# Substitutions in a minibinder against a Photobacterium PTS EIIB protein

The target was a PTS EIIB type-3 domain-containing protein from Photobacterium: MSIFFDRHLNDEIDDRKIISIVCGGGLTSSMLAQRMQKFIDESELPYYVMYSGIPSLEDADFLSLYADKIEVVYISPQVHHNYTLAKECMAPFNIPVFKIDGKVFGTMDYRVVVSDALACISQRNKEAE

The starting design was a 63-residue minibinder: NEKEEKFRKKFLEESKNVKTEDEAIKVMQRIFKEIVDYDDDYSELFIMVDKLFKKLMKKLENQ

A model of the two together, with the target as the first chain:
């Protein structure tokens, strides 16, 4: 397993909330995350798109560093079999977990994923009021 | 297995004359779409294609 997560992102994230892309370590997931981040930055939205491996969701250091900033988790098709585990890991933090549709992922439709994330975050903000 | 061999061969054939990263991405996307249309249980096939795509992108980077 090449990488679980980067321990040193908090300076880069600054005061932003996190949209997390969780994968099995493939290049395609990181490319999707990069395109999402570029689109978010161009849209002047205050979100950091994080990329990490599926085991990070069980890692105490990862959770200590990032869980309070994560608004939503998206699971790439390569690790859809881990959906139940991801939901269980995120439930104590009230973080919703979604599977990225294989067609959306395969076409690298980053705008659809960002739009879905923003809708989810908007709904969460309304419920917290 | 036969599913993996089918899509491995298809990726390799469609990518053999690829010269740019944009072309490699288009091959990957076409193969992913075919996989989704072929089988509802596509996670392992996506893993395989992602590995092939990574090798192709690395080859193009070294040109």
């Amino acid at each position: 397993m090449s990488i679980f997560f980067d321990r040193h992102l908090n300076d880069e994230i600054d005061d932003r909330k996190i949209i997390s892309i969780v994968c099995g370590g493939g290049l395609t997931s990181s490319m999707l995350a990069q395109r999402m981040q570029k689109f978010i930055d161009e849209s002047e939205l205050p979100y950091y798109v994080m990329y990490s491996g599926i085991p990070s969701l069980e890692d105490a250091d990862f959770l200590s560093l990032y869980a309070d900033k994560i608004e939503v988790v998206y699971i790439s098709p390569q690790v859809h079999h881990n959906y139940t585990l991801a939901k269980e890991c995120m439930a104590p933090f009230n973080i919703p977990v979604f599977k990225i549709d294989g067609k959306v992922f395969g076409t690298m439709d980053y705008r659809v994923v960002v739009s879905d994330a923003l809708a989810c975050i908007s709904q969460r903000n309304k419920e917290a009021e | 297995n036969e599913k993996e061999e089918k899509f491995r061969k298809k990726f390799l054939e469609e990518s053999k004359n690829v010269k740019t990263e944009d072309e490699a991405i288009k091959v990957m996307q076409r193969i992913f779409k075919e996989i989704v249309d072929y089988d509802d249980d596509y996670s392992e096939l996506f893993i395989m294609v992602d590995k092939l795509f990574k090798k192709l992108m690395k080859k193009l980077e070294n040109q």

The site joined two neighbouring regions of the target. One comprised Gly26 and the helical residues Leu27, Thr28, Met31 and Arg35; the other, the Pro77–Gln78 loop and the mostly helical stretch from Gly102 to Met108. The binder covered them with its second and third helices.

All structures and binding effects here were predicted by a model, and experiments might show otherwise. Each candidate was made from the running best and compared with it.

## I25W, F53L, K54E and E61K

In the starting binder, Ile25 touched target Met31, Phe53 lay against target Leu27, Thr28 and Met31, and Lys54 met target Leu27. Glu61 had no lasting contact. The candidate was superior by the score and became the running best.

Trp25 spanned target Leu27, Thr28, Met31 and Met108, while Leu53 only grazed the surface and Glu54 stayed against target Leu27. Binder Gln29 gained a hydrogen bond to target Arg35, and Phe32 exchanged target Thr28 and Phe105 for Lys103. The broad indole probably took over the nonpolar patch vacated by Phe53, although no substitution was tested alone.

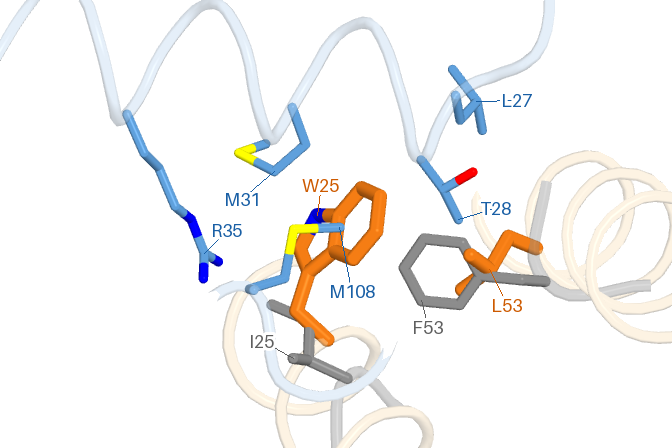
I25W and F53L beside target Leu27, Thr28, Met31 and Met108, with old side chains gray, new ones orange and target residues blue. Throughout, dashed lines are the polar contacts of just the one model drawn; the text counts only contacts that most of the models share.

## F46L and D50T

Binder Phe46 rested on target Pro77, Gln78, Phe105 and Gly106. Asp50 hydrogen-bonded to the backbone of target Leu27 and Thr28, and to the Thr28 and Gln78 side chains. With leucine and threonine in their places, the design was far inferior by the score and had no reliable pose. A carboxylate suits the exposed amides at the start of a helix, a role threonine probably could not fill.

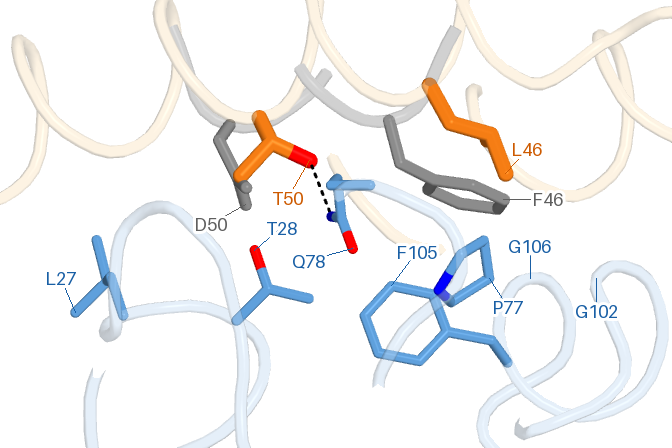
D50T and F46L near target Leu27, Thr28, Pro77, Gln78 and Phe105.

## W25I, Q29I and D50V

Branched aliphatic residues replaced the binder's indole, its Asp50 carboxylate and Gln29, which bonded to target Arg35 and the Thr107 backbone. This candidate scored as far inferior and could not be placed with confidence. Since the starting design had accommodated Ile25, the loss of hydrogen-bonding groups was a plausible cause.

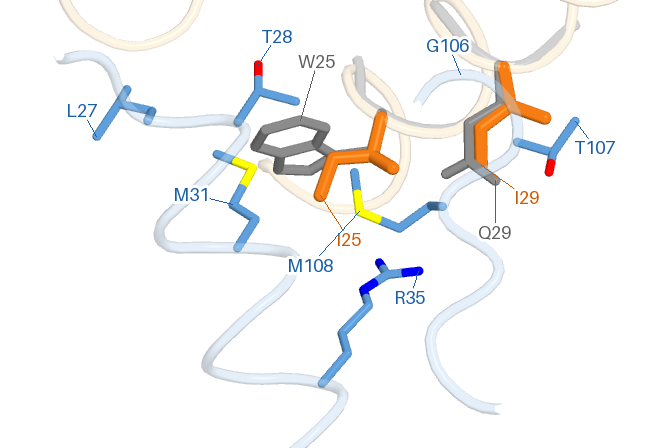
W25I and Q29I near target Met31, Arg35, Thr107 and Met108.

## K6I and D40P

Neither Lys6, in the binder's first helix, nor Asp40, in a loop, touched the target steadily. Their replacement proved superior by the score, and both substitutions were carried forward. The new residues also lay outside the interface, and binder Gln29 and Lys33 lost some packing, so contacts did not explain the gain. Proline may have stiffened the loop.

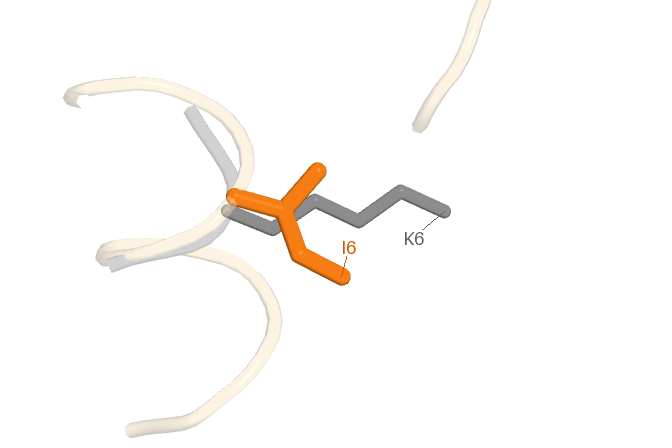
K6I, with no target residue close enough to draw.

## F46M, V49I and E54M

On the binder's third helix, Phe46 bridged the target's Pro77 loop and Phe105, Val49 brushed target Thr28, and Glu54 met target Leu27. By the score, the result was far inferior. Yet all three positions kept their partners, and Met46 also reached target Thr28. The contacts left the decline unexplained, though a flexible chain may fit less snugly than a ring.

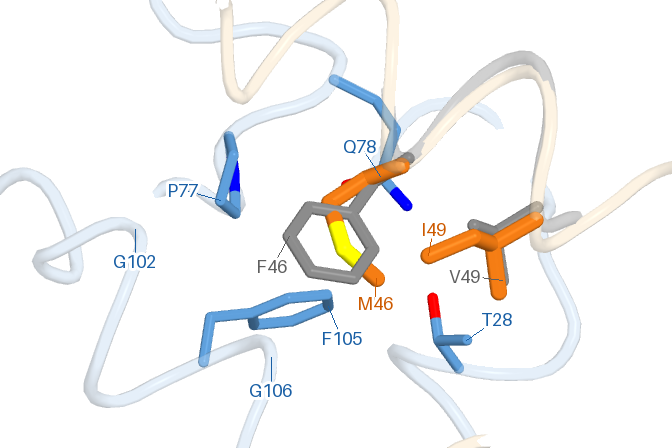
F46M and V49I beside target Thr28, Pro77, Gln78 and Phe105.

## S43A, I47T, L53Y and E54Q

Binder Ser43 bonded to the target's Pro77 backbone, Ile47 leaned on target Gln78, and Leu53 and Glu54 bordered target Leu27. The candidate was far inferior by the score, with no dependable pose. Alanine lacked the bonding hydroxyl and threonine offered less nonpolar surface; either may have mattered.

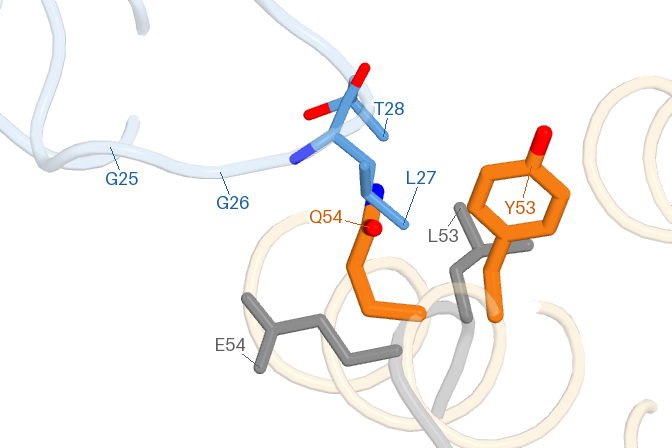
L53Y and E54Q, laid onto the earlier pose, near target Gly26, Leu27 and Thr28.

## W25Y and V49Y

Tyrosines replaced binder Trp25, which covered the patch around target Met31, and Val49, which skimmed target Thr28. A far inferior score followed, and the placement became uncertain. Tyrosine may have been too small at the first position or too bulky at the second.

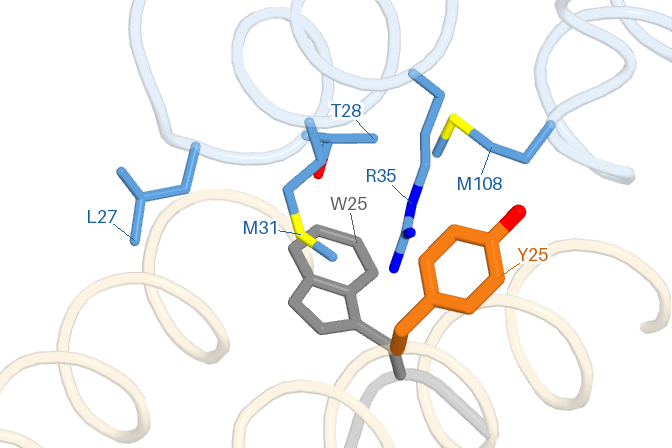
W25Y beside target Leu27, Thr28, Met31 and Met108.

## Q29L, S43T and F46N

Binder Gln29 bonded to target Arg35 and Thr107, while Ser43 and Phe46 held the target's Pro77 loop. Substituting all three gave a far inferior score and no credible pose. Leucine could not supply side-chain hydrogen bonds, and asparagine probably covered little of the ring's footprint.

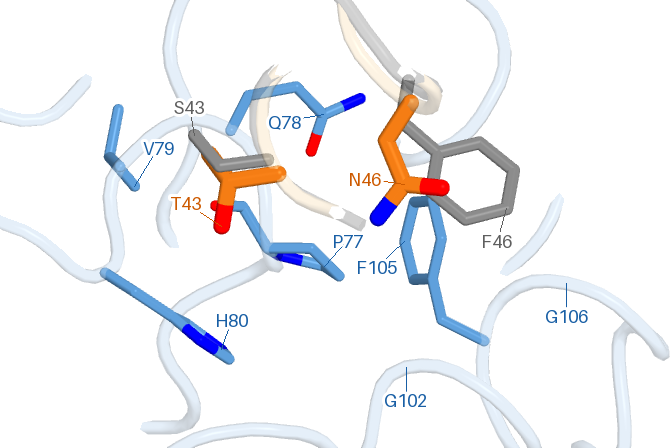
F46N and S43T, laid onto the earlier pose, near target Pro77, Gln78 and Phe105.

## Q29K, Y42P and E54K

Binder Gln29, Tyr42 and Glu54 contacted target Arg35, Gly102 and Leu27, respectively. The score rated their replacement far inferior, and no clear pose emerged. Lys29 may have been repelled by the arginine, and proline may have disturbed the third helix.

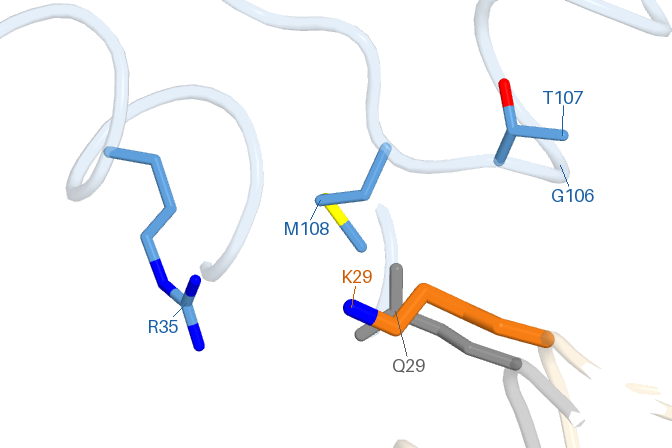
Q29K near target Arg35, Gly106, Thr107 and Met108.

## F32N, Y42D and F46Y

Three binder rings lined one target helix: Phe32 on its Lys103, Gly106 and Thr107, Tyr42 on its Gly102, and Phe46 on its Phe105 and Gly106. The candidate came out far inferior by the score and lacked a reliable pose. Glycines leave a flat surface that probably suited rings better than short polar groups.

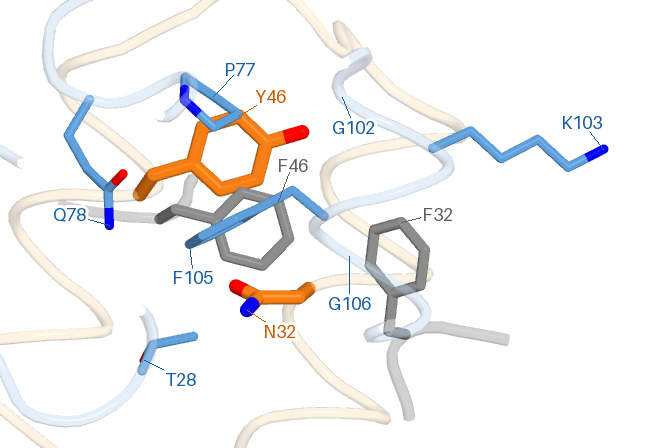
F46Y and F32N beside target Pro77, Lys103, Phe105 and Gly106.

## Y42V and F46Q

Valine and glutamine replaced the binder rings lying on target Gly102 and the Pro77 loop. This pair was far inferior by the score. The pose was unresolved, possibly because neither residue offered a broad, flat face.

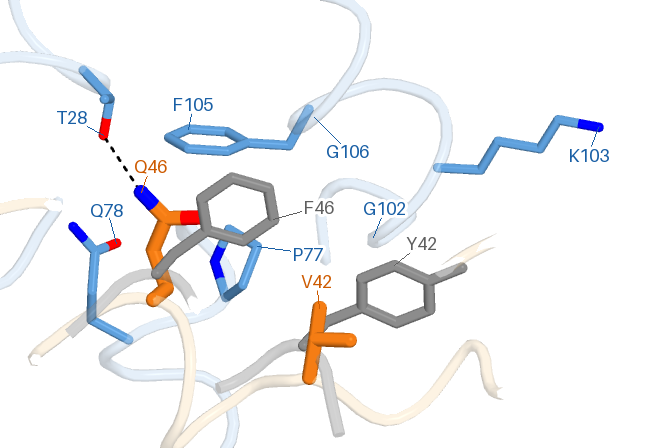
F46Q and Y42V near target Pro77, Gln78, Gly102 and Phe105.

## Q29H, F32S, Y42S and I47Y

Binder Gln29, Phe32 and Tyr42 followed the target's Gly102–Thr107 helix, and Ile47 touched target Gln78. The substituted design scored as far inferior. It adopted a different pose, with His29 against target Ser30, Gln34 and Tyr51, Ser32 against target Ser30 and Met31, and Ser42 and Tyr47 free. Losing two rings may have released the original register.

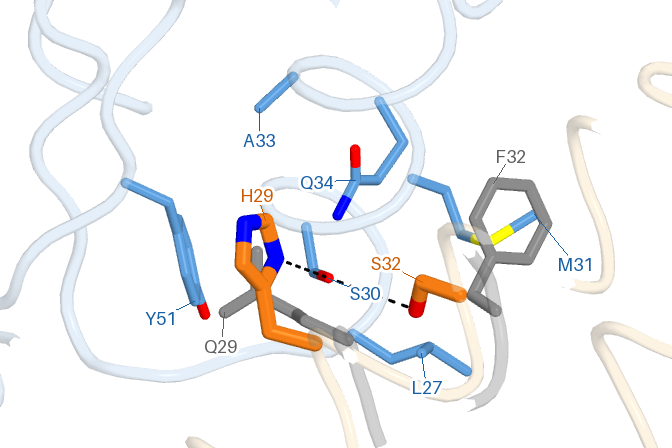
Q29H and F32S, with the old binder laid onto the new pose, near target Ser30, Met31, Gln34 and Tyr51.

## E2K and E4M

Glu2 and Glu4, in the binder's first helix, had no lasting target contact. The candidate was about level by the score and was not kept. Neither new residue engaged the target, although binder Gln29 moved its backbone partner from target Thr107 to Gly106.

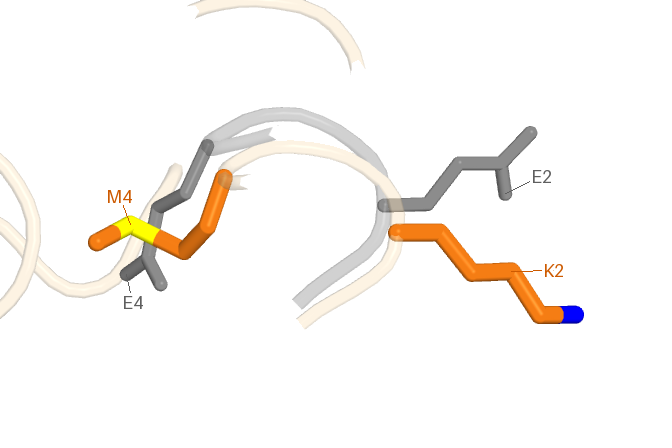
E2K and E4M, with no target residue near enough to show.

## Q29Y and V36L

Binder Gln29 bonded to target Arg35 and the Thr107 backbone, and Val36 touched target Lys103. Enlarging both left the design far inferior by the score. Leu36 kept its partner, while Tyr29 held the arginine and met target Met108 but lost the backbone bond, a possible source of the penalty.

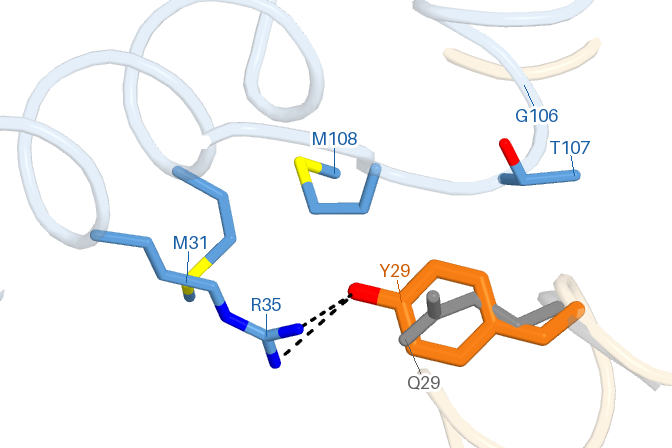
Q29Y beside target Arg35, Thr107 and Met108.

## D50P and L53H

Binder Asp50 bonded to target Leu27 and Thr28, which Leu53 touched lightly. The score was far inferior after substitution, and the pose was indeterminate. Proline removed the carboxylate and probably also distorted the third helix.

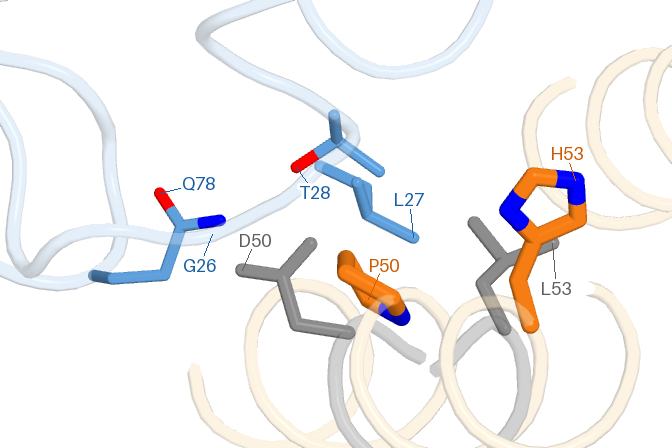
D50P and L53H, laid onto the earlier pose, near target Gly26, Leu27, Thr28 and Gln78.

## W25V, Y42G, F46N and D50V

Binder Trp25 and Asp50 engaged the region around target Thr28, while Tyr42 and Phe46 engaged target Gly102 and Pro77, respectively. Their joint replacement was far inferior by the score and yielded no trustworthy pose, presumably because both halves of the site lost partners.

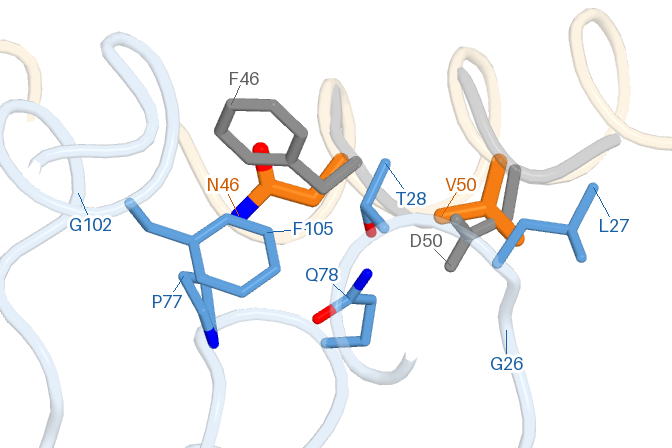
F46N and D50V, laid onto the earlier pose, near target Thr28, Pro77, Gln78 and Phe105.

## E2K, E4M and I31L

The earlier first-helix pair returned with I31L in the binder's second helix; none of the old residues contacted the target steadily. This candidate was superior by the score, and all three substitutions were kept. The new residues stayed off the interface, while binder Gln29 gained packing against target Thr107. Because the pair alone had been neutral, the comparison pointed to I31L, perhaps acting through packing within the binder.

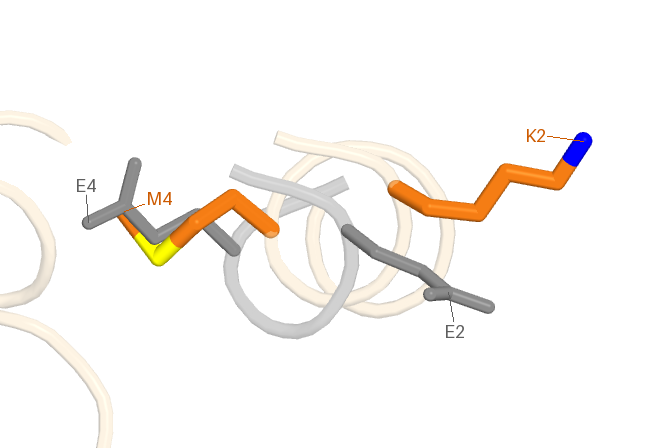
E2K and E4M, with no target residue within drawing range.

## M28S, S43N and F46I

Binder Met28 grazed target Gly106 and Met108, Ser43 bonded to the backbone of target Pro77 and Gln78, and Phe46 lay on that loop. A far inferior score resulted, without a settled pose. Asparagine may have been too long for serine's bonds, and isoleucine a poor match for the ring.

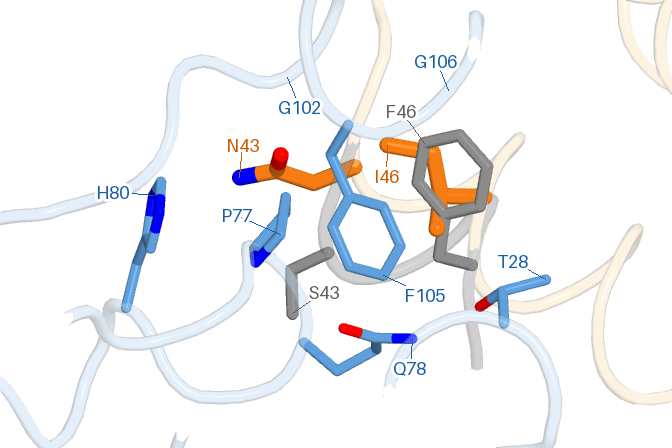
F46I and S43N near target Pro77, Gln78, His80 and Phe105.

## F32M and F46L

Binder Phe32 and Phe46 both touched target Gly106. Exchanging them for methionine and leucine was far inferior by the score and left the placement in doubt. Both replacements were nonpolar, suggesting that shape mattered as well as hydrophobicity.

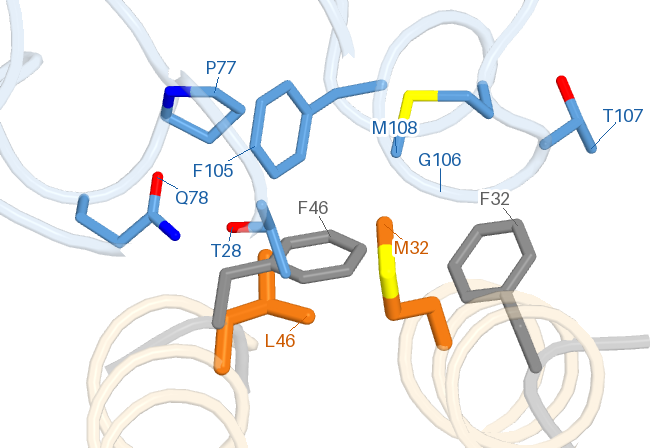
F32M and F46L beside target Pro77, Phe105, Gly106 and Thr107.

## The final design and the preferences of the site

The best design carried E2K, E4M, K6I, I25W, I31L, D40P, F53L, K54E and E61K. It was far superior to the start by the score, and its interface was predicted with confidence.

Final sequence: NKKMEIFRKKFLEESKNVKTEDEAWKVMQRLFKEIVDYDPDYSELFIMVDKLLEKLMKKLKNQ

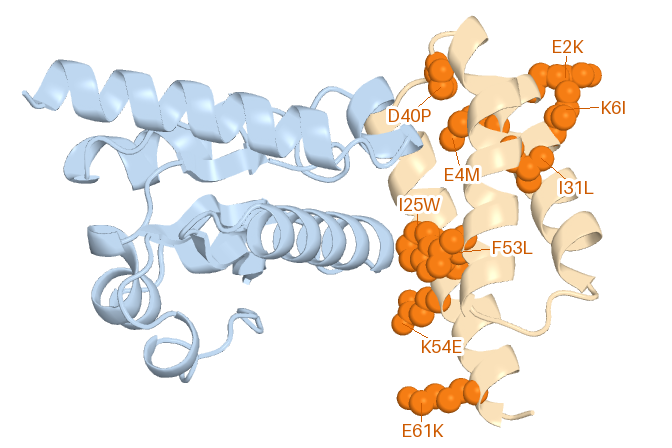
The final complex, with the target pale blue, the binder pale orange and side chains that differ from the start as orange spheres.

Because substitutions came in groups, preferences at single positions remained inferences. The predictions favored aromatic binder residues across the site: Trp25 on the patch around target Met31, Phe32 and Tyr42 along the helix bearing target Gly102 and Gly106, and Phe46 between target Pro77 and Phe105. Binder Val36, Ile47 and Met57 added nonpolar packing.

They also favored polar binder side chains that reached the target's backbone: Asp50 at its Leu27 and Thr28, Ser43 at its Pro77 and Gln78, and Gln29 at its Gly106 and Thr107. Candidates that replaced these bonding residues, altered Phe46 even conservatively, or put proline in the third helix were all strongly disfavored. Once this interface was in place, the predicted gains came from positions outside it.